Substitutions in a minibinder against bacterial elongation factor P

Target, elongation factor P: MIATDLKTGRIYQENGQPLQVIKYEHIKVSRGSANVKVRVRNLITGQVLDKGYIATAKVEDADVQTKTTQYLYNDGSYIFMDPTTFEQFSISEDVLGKAADFLIEGEKAIVQYFDGRPISVDLPASLVFEIQYTEPGYKGNTVTNVQKEATLTNGTVVKVPIFIKIGDKIKVDTRSGEYISKA

Starting binder: QNKSEYSKEELEEMLKAAFMALLFMSERYYENIGKNPKLAERARKGMERTIKEIIELAEEYNQ

Predicted structure:
Amino acid sequence: MIATDLKTGRIYQENGQPLQVIKYEHIKVSRGSANVKVRVRNLITGQVLDKGYIATAKVEDADVQTKTTQYLYNDGSYIFMDPTTFEQFSISEDVLGKAADFLIEGEKAIVQYFDGRPISVDLPASLVFEIQYTEPGYKGNTVTNVQKEATLTNGTVVKVPIFIKIGDKIKVDTRSGEYISKA
Amino acid sequence: QNKSEYSKEELEEMLKAAFMALLFMSERYYENIGKNPKLAERARKGMERTIKEIIELAEEYNQ
């Protein structure tokens, strides 16, 4: 494909790196300048980069596939199941990133593959967790938006409002790690 | 509402996957009971979620 094909959402590769276009701009001609400017996300590193190309520059397609999987358990590795073959496979903590902190046994996870290897994992946008430990809230707090640390039953620490107590269920944004609401 | 979201074939594949996940988590539960109670409890909760999913899928399949 060529650089003018790199509309928003298209995925291509450069130097073995899968790049997804998040913004496309066709630039008016300038001296020795690129005709196409794209803002891309590297799907392996998460970096956002700006790239410029001549409109007819050849770019290589990236073989990026997504598959819904299920998280099963952690036995020293994070074990997932392919829902078609039922094969169990592990995904490294590097690929999981923050998602590792919010895995729930039995929940769906969408895995993105590049050239047959997993490169990222997406969880449902919010999930419900139970509070295992948090300190009691104190009367007379001087700031109404004060938050405290809470440990979820999976061991992950999140910040919660002071009214949250042990045994409460909370909704957490799985991408930011932030408290959304009491569940 | 989601009655027509999935075909019967898709629901069958989802049910098969849910049953297999249940089997693997139950195996993990028994491997850890008496050895690692935290892992066993997490596996048990995973089994509960998966059983609920199976029931919901089966109800949708039979509509």
């Amino acid at each position: 494909m060529i650089a003018t094909d790199l509309k928003t959402g298209r995925i291509y590769q450069e130097n073995g790196q899968p790049l997804q276009v998040i913004k496309y701009e066709h630039i008016k001609v300038s001296r020795g300048s690129a005709n196409v400017k794209v803002r891309v996300r590297n799907l392996i590193t998460g970096q956002v980069l700006d790239k410029g190309y001549i409109a007819t520059a050849k770019v290589e397609d990236a073989d990026v596939q997504t598959k819904t999987t299920q998280y099963l358990y952690n036995d020293g590795s994070y074990i997932f199941m392919d829902p078609t073959t039922f094969e169990q496979f592990s995904i490294s903590e590097d690929v999981l990133g923050k998602a590792a902190d919010f895995l729930i046994e039995g929940e769906k996870a969408i895995v993105q593959y590049f050239d047959g290897r997993p490169i990222s994992v997406d969880l449902p946008a919010s999930l419900v967790f139970e509070i295992q430990y948090t300190e009691p809230g104190y009367k007379g707090n001087t700031v109404t938006n004060v938050q405290k640390e809470a440990t979820l039953t999976n061991g992950t620490v999140v910040k919660v409002p002071i009214f949250i107590k042990i045994g409460d269920k909370i909704k957490v944004d799985t991408r930011s790690g932030e408290y959304i609401s009491k569940a | 509402q989601n009655k027509s979201e999935y075909s019967k074939e898709e629901l069958e594949e989802m049910l098969k996957a849910a049953f297999m996940a249940l089997l693997f988590m139950s195996e993990r539960y028994y491997e850890n009971i008496g050895k690692n109670p935290k892992l066993a409890e997490r596996a048990r909760k995973g089994m509960e979620r998966t059983i609920k999913e199976i029931i919901e899928l089966a109800e949708e399949y039979n509509q």

Every structure and binding outcome here is a computed prediction, with no measurement behind it.

(1) The first candidate combines Ala21Pro and Arg42Asp. In the binder's first helix, Ala21 rests against target Met81. In its second, Arg42 lies against target Glu105 and Asn154, forms a salt bridge with Glu105 and hydrogen-bonds to the Leu103 backbone. Would the pair be worth keeping for predicted binding?

Result: No, predicted binding declines sharply, and the starting design remains the current lead. The candidate cannot be placed reliably on the target. Proline may distort the helix, and aspartate may repel Glu105, but their effects cannot be separated.

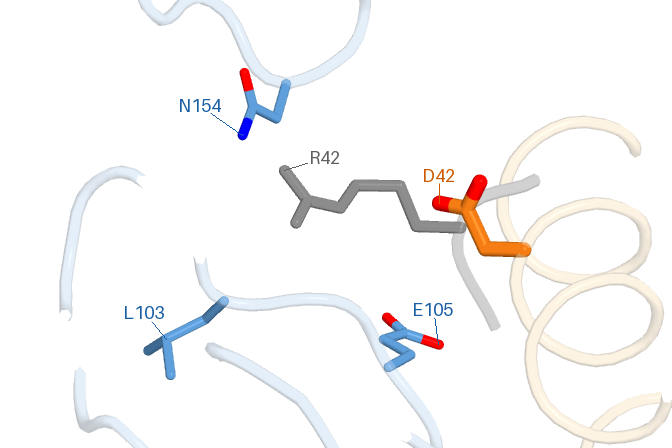
Arg42Asp is shown with the old side chain in gray, the new one in orange, and target Leu103, Glu105 and Asn154 in blue. Here and below, any dashes link polar atoms that lie close in one sampled model; only those that persist from model to model count as bonds in the text.

(2) Binder Arg28 lies against target Tyr73 and Asp75, forming a salt bridge with the latter, while binder Gly46 grazes target Glu105. Would Arg28Asp with Gly46His hurt the binder's modelled grip?

Result: Yes, it would greatly weaken predicted binding, and no dependable binding arrangement emerges. Aspartate would put a negative charge near Asp75, and histidine may crowd a spot where glycine needs little room. Either could be responsible.

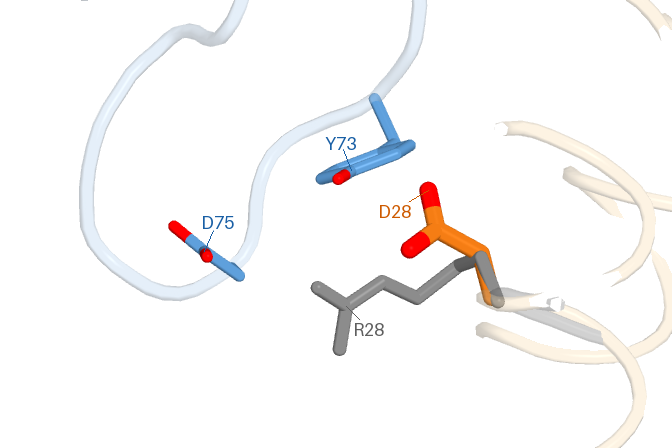
Arg28Asp is overlaid on the earlier design's pose, beside target Tyr73 and Asp75.

(3) In the binder's first helix, Lys16 leans on target Phe86, and Ala18 only just reaches target Gln70. Do Lys16Ala and Ala18Asp render the binder less effective in the predictions?

Result: No, it is predicted to bind more effectively, and this candidate becomes the current lead. Asp18 hydrogen-bonds to Gln70 and forms a salt bridge with target Lys108. Ala16 only brushes Phe86, and binder Phe24 loses its packing against that ring. A carboxylate suits a neighbouring amide and amine, which plausibly explains the gain, though neither substitution is made alone here.

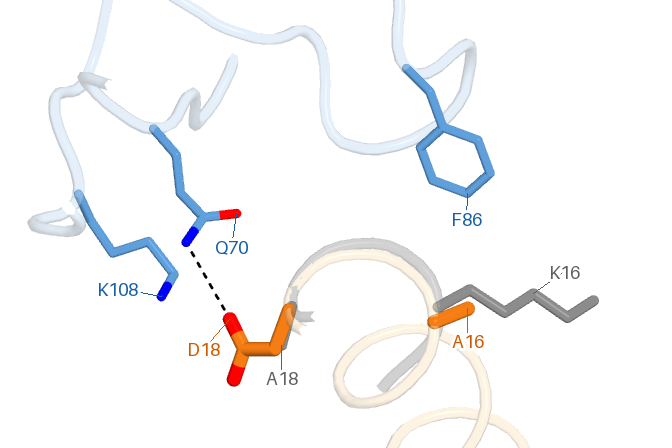
Ala18Asp and Lys16Ala appear with target Gln70, Phe86 and Lys108.

(4) Leu15, in the binder's first helix, makes no lasting contact with the target. What change in predicted affinity results from Leu15Ile?

Result: Predicted affinity holds about steady, and the current lead keeps leucine. Isoleucine also stays out of regular contact, so this exchange of similar hydrophobic residues probably goes unnoticed at the interface.

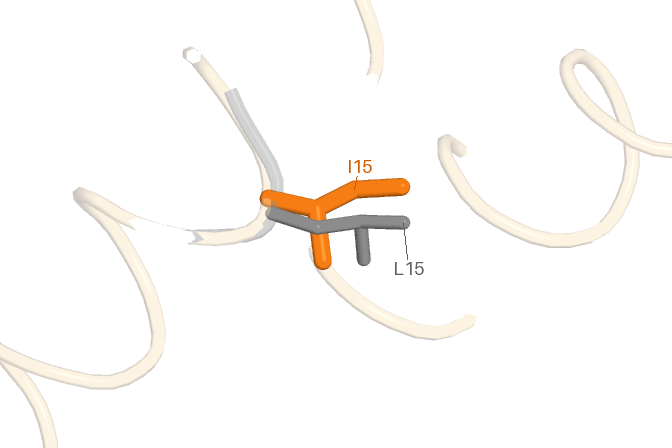
Leu15Ile is shown with no target residue near enough to draw.

(5) Met25, also in the binder's first helix, nestles against target Leu72, Glu105 and Gly106. What is the verdict on Met25Leu?

Result: Neutral. Predicted binding is essentially unchanged, and the current lead stays as it is. Leu25 keeps the contacts with Leu72 and Glu105 but loses Gly106, suggesting that a similarly sized aliphatic side chain covers the part of this patch that matters.

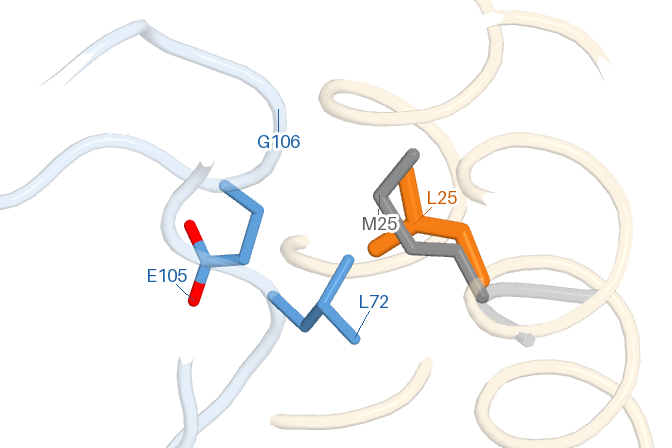
Met25Leu appears with target Leu72, Glu105 and Gly106.

(6) Binder Ala16 brushes target Phe86, while Phe24, on the same helix, sits against target Leu72, Met81 and Gln88. If Ala16Gln and Phe24Leu were adopted, would they be worth keeping?

Result: No, predicted binding declines with them. Gln16 still only skims Phe86, and Leu24 retains Leu72 and Gln88 but loses Met81. The smaller leucine probably covers this largely hydrophobic surface less fully than the aromatic ring, although a cost from glutamine cannot be excluded.

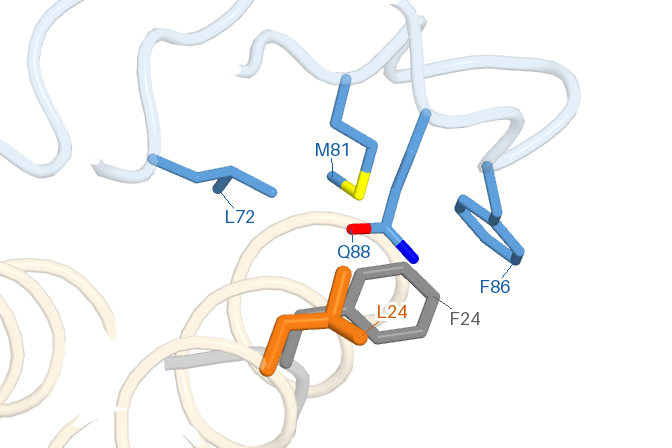
Phe24Leu is shown among target Leu72, Met81, Phe86 and Gln88.

(7) Binder Met25 contacts target Leu72, Glu105 and Gly106, and Glu53, in the binder's second helix, forms a salt bridge with target Lys108. Would Met25Phe with Glu53Ile hurt the modelled grip?

Result: Yes, binding is expected to weaken severely, and the pair is dropped. The modelled complex is too uncertain to reveal new contacts. A rigid ring may fit poorly at position 25, and isoleucine cannot pair with the charge of Lys108, so both may contribute.

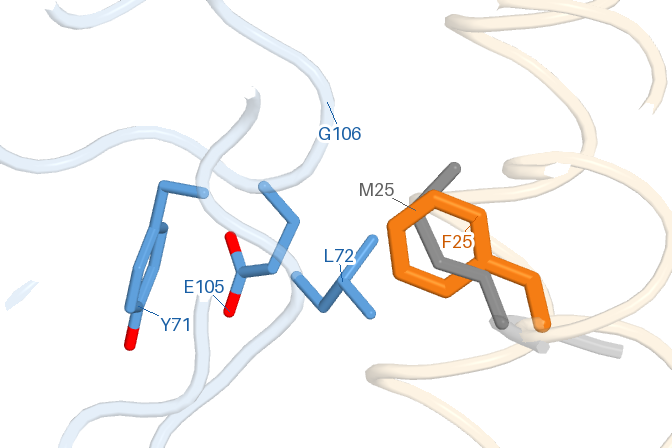
Met25Phe appears with target Tyr71, Leu72, Glu105 and Gly106.

(8) Lys3 lies in a binder loop without persistent target contact, while binder Met25 still meets target Leu72, Glu105 and Gly106. Do Lys3Phe and Met25Leu make the binder less effective in the predictions?

Result: No, predicted binding improves, and both substitutions enter the current lead. Leu25 rests on Leu72 and Glu105, while Phe3 finds no regular partner on the target. Since Met25Leu alone is neutral in candidate 5, the gain seems to involve Lys3Phe, by itself or in combination. The contacts do not explain it.

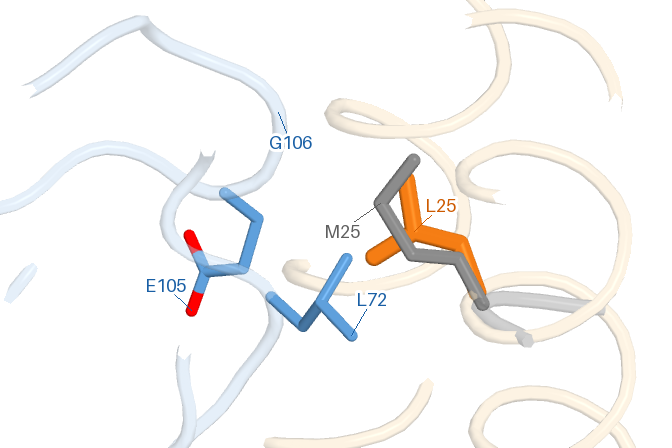
This candidate's Met25Leu is shown beside target Leu72, Glu105 and Gly106.

(9) Binder Asp18 hydrogen-bonds to target Gln70 and pairs with the charge of target Lys108. How does predicted affinity change with Asp18Leu?

Result: Predicted affinity falls steeply, so aspartate stays. Leu18 merely grazes Gln70, both polar interactions disappear, and binder Glu53 loses its own salt bridge with Lys108. This single substitution isolates position 18 and suggests that its carboxylate holds together a small polar network, which a hydrocarbon side chain of similar size cannot support.

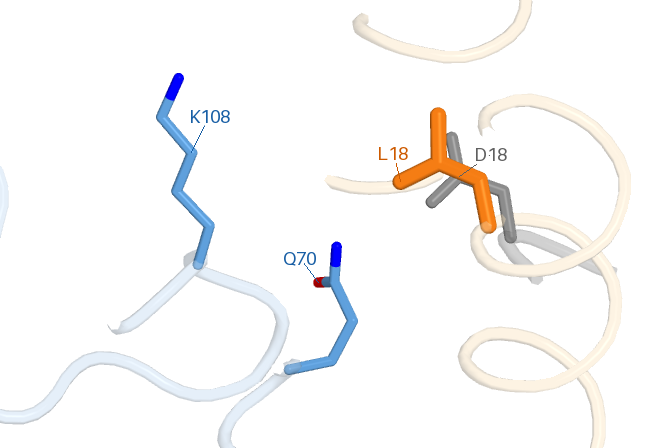
Asp18Leu appears with target Gln70 and Lys108.

(10) Binder Leu25 sits against target Leu72 and Glu105, and Leu39, in the binder's second helix, lightly touches target Asn74. What is the verdict on Leu25Lys with Leu39Phe?

Result: Unfavourable, with far weaker predicted binding, and neither is kept. The binder's position on the target becomes uncertain. Although Glu105 is nearby, pressing a charged lysine against Leu72 may be costly, and the bulkier Phe39 could also interfere.

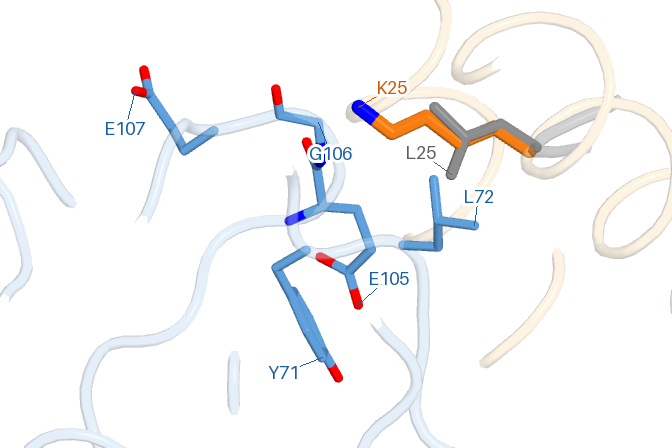
Leu25Lys is overlaid on the earlier design's pose, with target Tyr71, Leu72, Glu105, Gly106 and Glu107.

(11) Along the binder's first helix, Ala17 rests on target Pro83, and Leu25 on target Leu72 and Glu105. Would Ala17Asn and Leu25Val be worth adopting?

Result: No, computed binding declines greatly, leaving no trustworthy picture of the complex. Asparagine may be too large or polar for the spot beside Pro83. Valine is shorter than leucine and less suited to a helix, so it could equally be the cause.

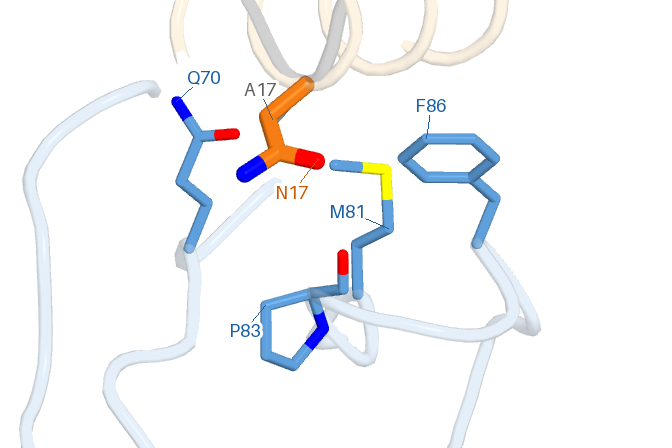
Ala17Asn is shown with target Gln70, Met81, Pro83 and Phe86.

(12) Binder Leu39 makes only glancing contact with target Asn74. Would Leu39Met hurt the binder's modelled grip?

Result: No, binding is expected to hold about steady, and the current lead keeps leucine. Met39 touches Asn74 just as lightly. Elsewhere, binder Arg28 regains a salt bridge with target Asp75, present at the start but absent in the current lead. The unchanged outcome hints that this bridge adds little.

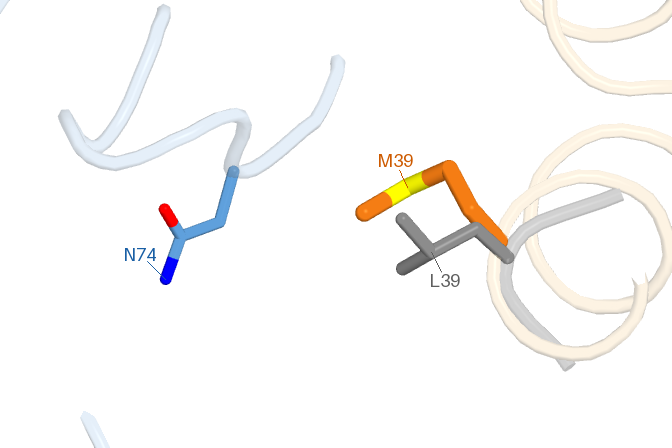
Leu39Met appears beside target Asn74.

(13) Binder Leu25 meets target Leu72 and Glu105. Binder Arg42 engages the target through the Leu103 backbone, packing against Glu105 and Asn154, and a salt bridge with Glu105. Do Leu25Lys and Arg42Lys render the binder less effective in the predictions?

Result: Yes, it is predicted to bind far less effectively, and both are discarded. No reliable placement is found. Lys42 keeps the positive charge but lacks arginine's flat, hydrogen-bonding guanidinium group, which may matter here. However, Leu25Lys also features in candidate 10 and could account for the loss alone.

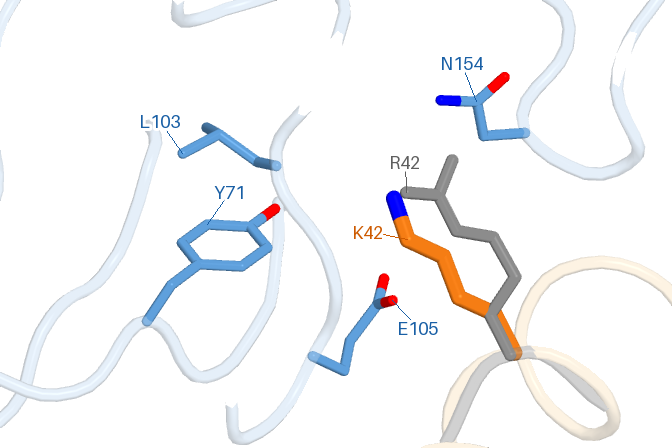
Arg42Lys is overlaid on the earlier design's pose, with target Tyr71, Leu103, Glu105 and Asn154.

(14) Binder Ala16 skims target Phe86, while binder Asp18 links to target Gln70 and Lys108. What happens to predicted affinity with Ala16Arg and Asp18Ala?

Result: Predicted affinity falls sharply, and the current lead stands. The binder shifts on the target, Arg16 hardly reaches Phe86, and Ala18 has no lasting contact. Loss of the carboxylate is a likely cause, in line with candidate 9, though the long, charged arginine may add to it.

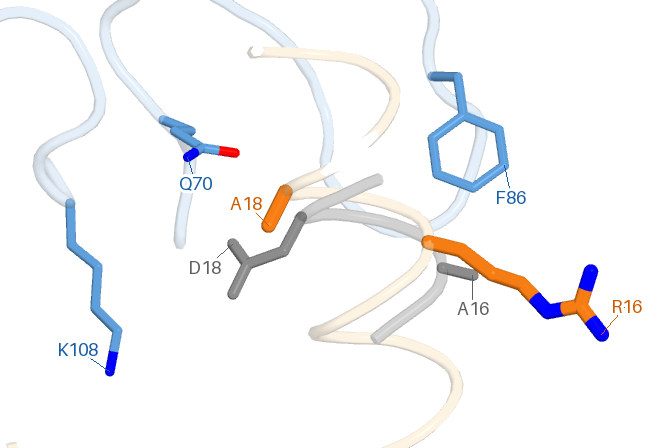
Asp18Ala and Ala16Arg are shown with target Gln70, Phe86 and Lys108.

(15) Binder Phe24 covers target Leu72, Met81 and Gln88, and binder Glu53 pairs with target Lys108. What is the verdict on Phe24Lys with Glu53Lys?

Result: Unfavourable, with much weaker predicted binding, so neither is carried forward. The prediction settles on no convincing complex. Lys24 would bring a charge onto a mostly hydrophobic patch, and Lys53 would face the like charge of Lys108. Either mismatch could explain the decline.

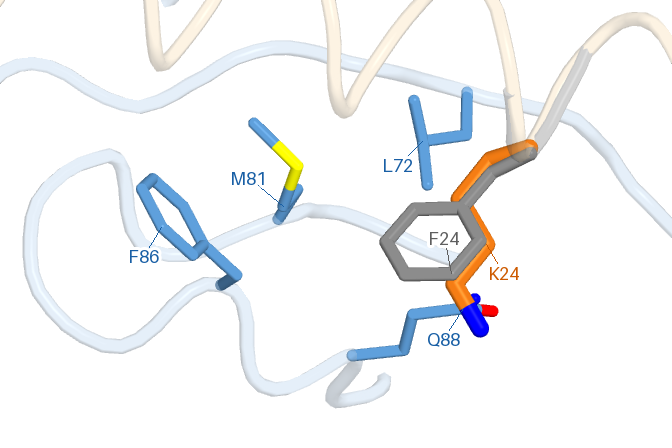
Phe24Lys is overlaid on the earlier design's pose, among target Leu72, Met81, Phe86 and Gln88.

(16) In the current lead, Arg28 lies against target Tyr73 and Asp75 and hydrogen-bonds to the backbone of target Asn74. If Arg28Ala were adopted, would it be worth keeping?

Result: Yes, predicted binding improves, and this candidate becomes the current lead. Ala28 keeps only the Tyr73 contact, but binder Leu39 now settles against Asp75, and binder Arg49 gains a salt bridge with target Glu105. Removing the long side chain may let the second helix seat more closely. The decline in candidate 2 therefore probably reflects the aspartate or histidine introduced there more than the loss of arginine.

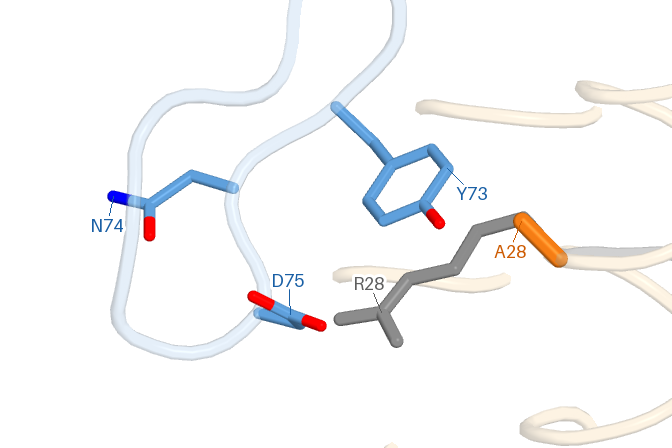
Arg28Ala appears with target Tyr73, Asn74 and Asp75.

The best design overall is candidate 16, which carries Lys3Phe, Lys16Ala, Ala18Asp, Met25Leu and Arg28Ala. Its interface is modelled with confidence, and it is predicted to bind far better than the starting design.

Final binder: QNFSEYSKEELEEMLAADFMALLFLSEAYYENIGKNPKLAERARKGMERTIKEIIELAEEYNQ

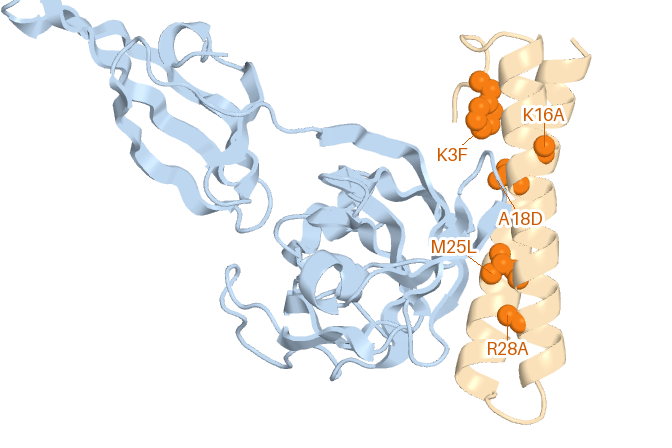
The whole final complex shows the target in pale blue and the binder in pale orange, with side chains that differ from the start as orange spheres.

The predictions favor a hydrophobic face on the binder's first helix. Ala17 meets target Pro83, Met20 (never varied) meets target Met81 and Phe86, and the ring of Phe24 spans target Leu72, Met81 and Gln88. At binder position 25, leucine and methionine serve about equally against target Leu72 and Glu105. At position 28, beside target Tyr73, a small alanine is preferred to arginine.

Around that face, the predictions favor complementary charges. The clearest case is binder Asp18, which engages target Gln70 and Lys108, with binder Glu53 sharing that lysine. Binder Arg42 and Arg49 pair with target Glu105 and hydrogen-bond to the target backbone, although positions 42 and 53 are changed only in pairs, and position 49 never.

The predictions argue most directly against replacing the carboxylate at binder position 18 with a nonpolar side chain. With less certainty, because the evidence comes from paired substitutions, they also disfavor lysine at 24 or 25, leucine at 24, phenylalanine or valine at 25, asparagine at 17, proline within the first helix, and like charges facing target Asp75, Glu105 or Lys108.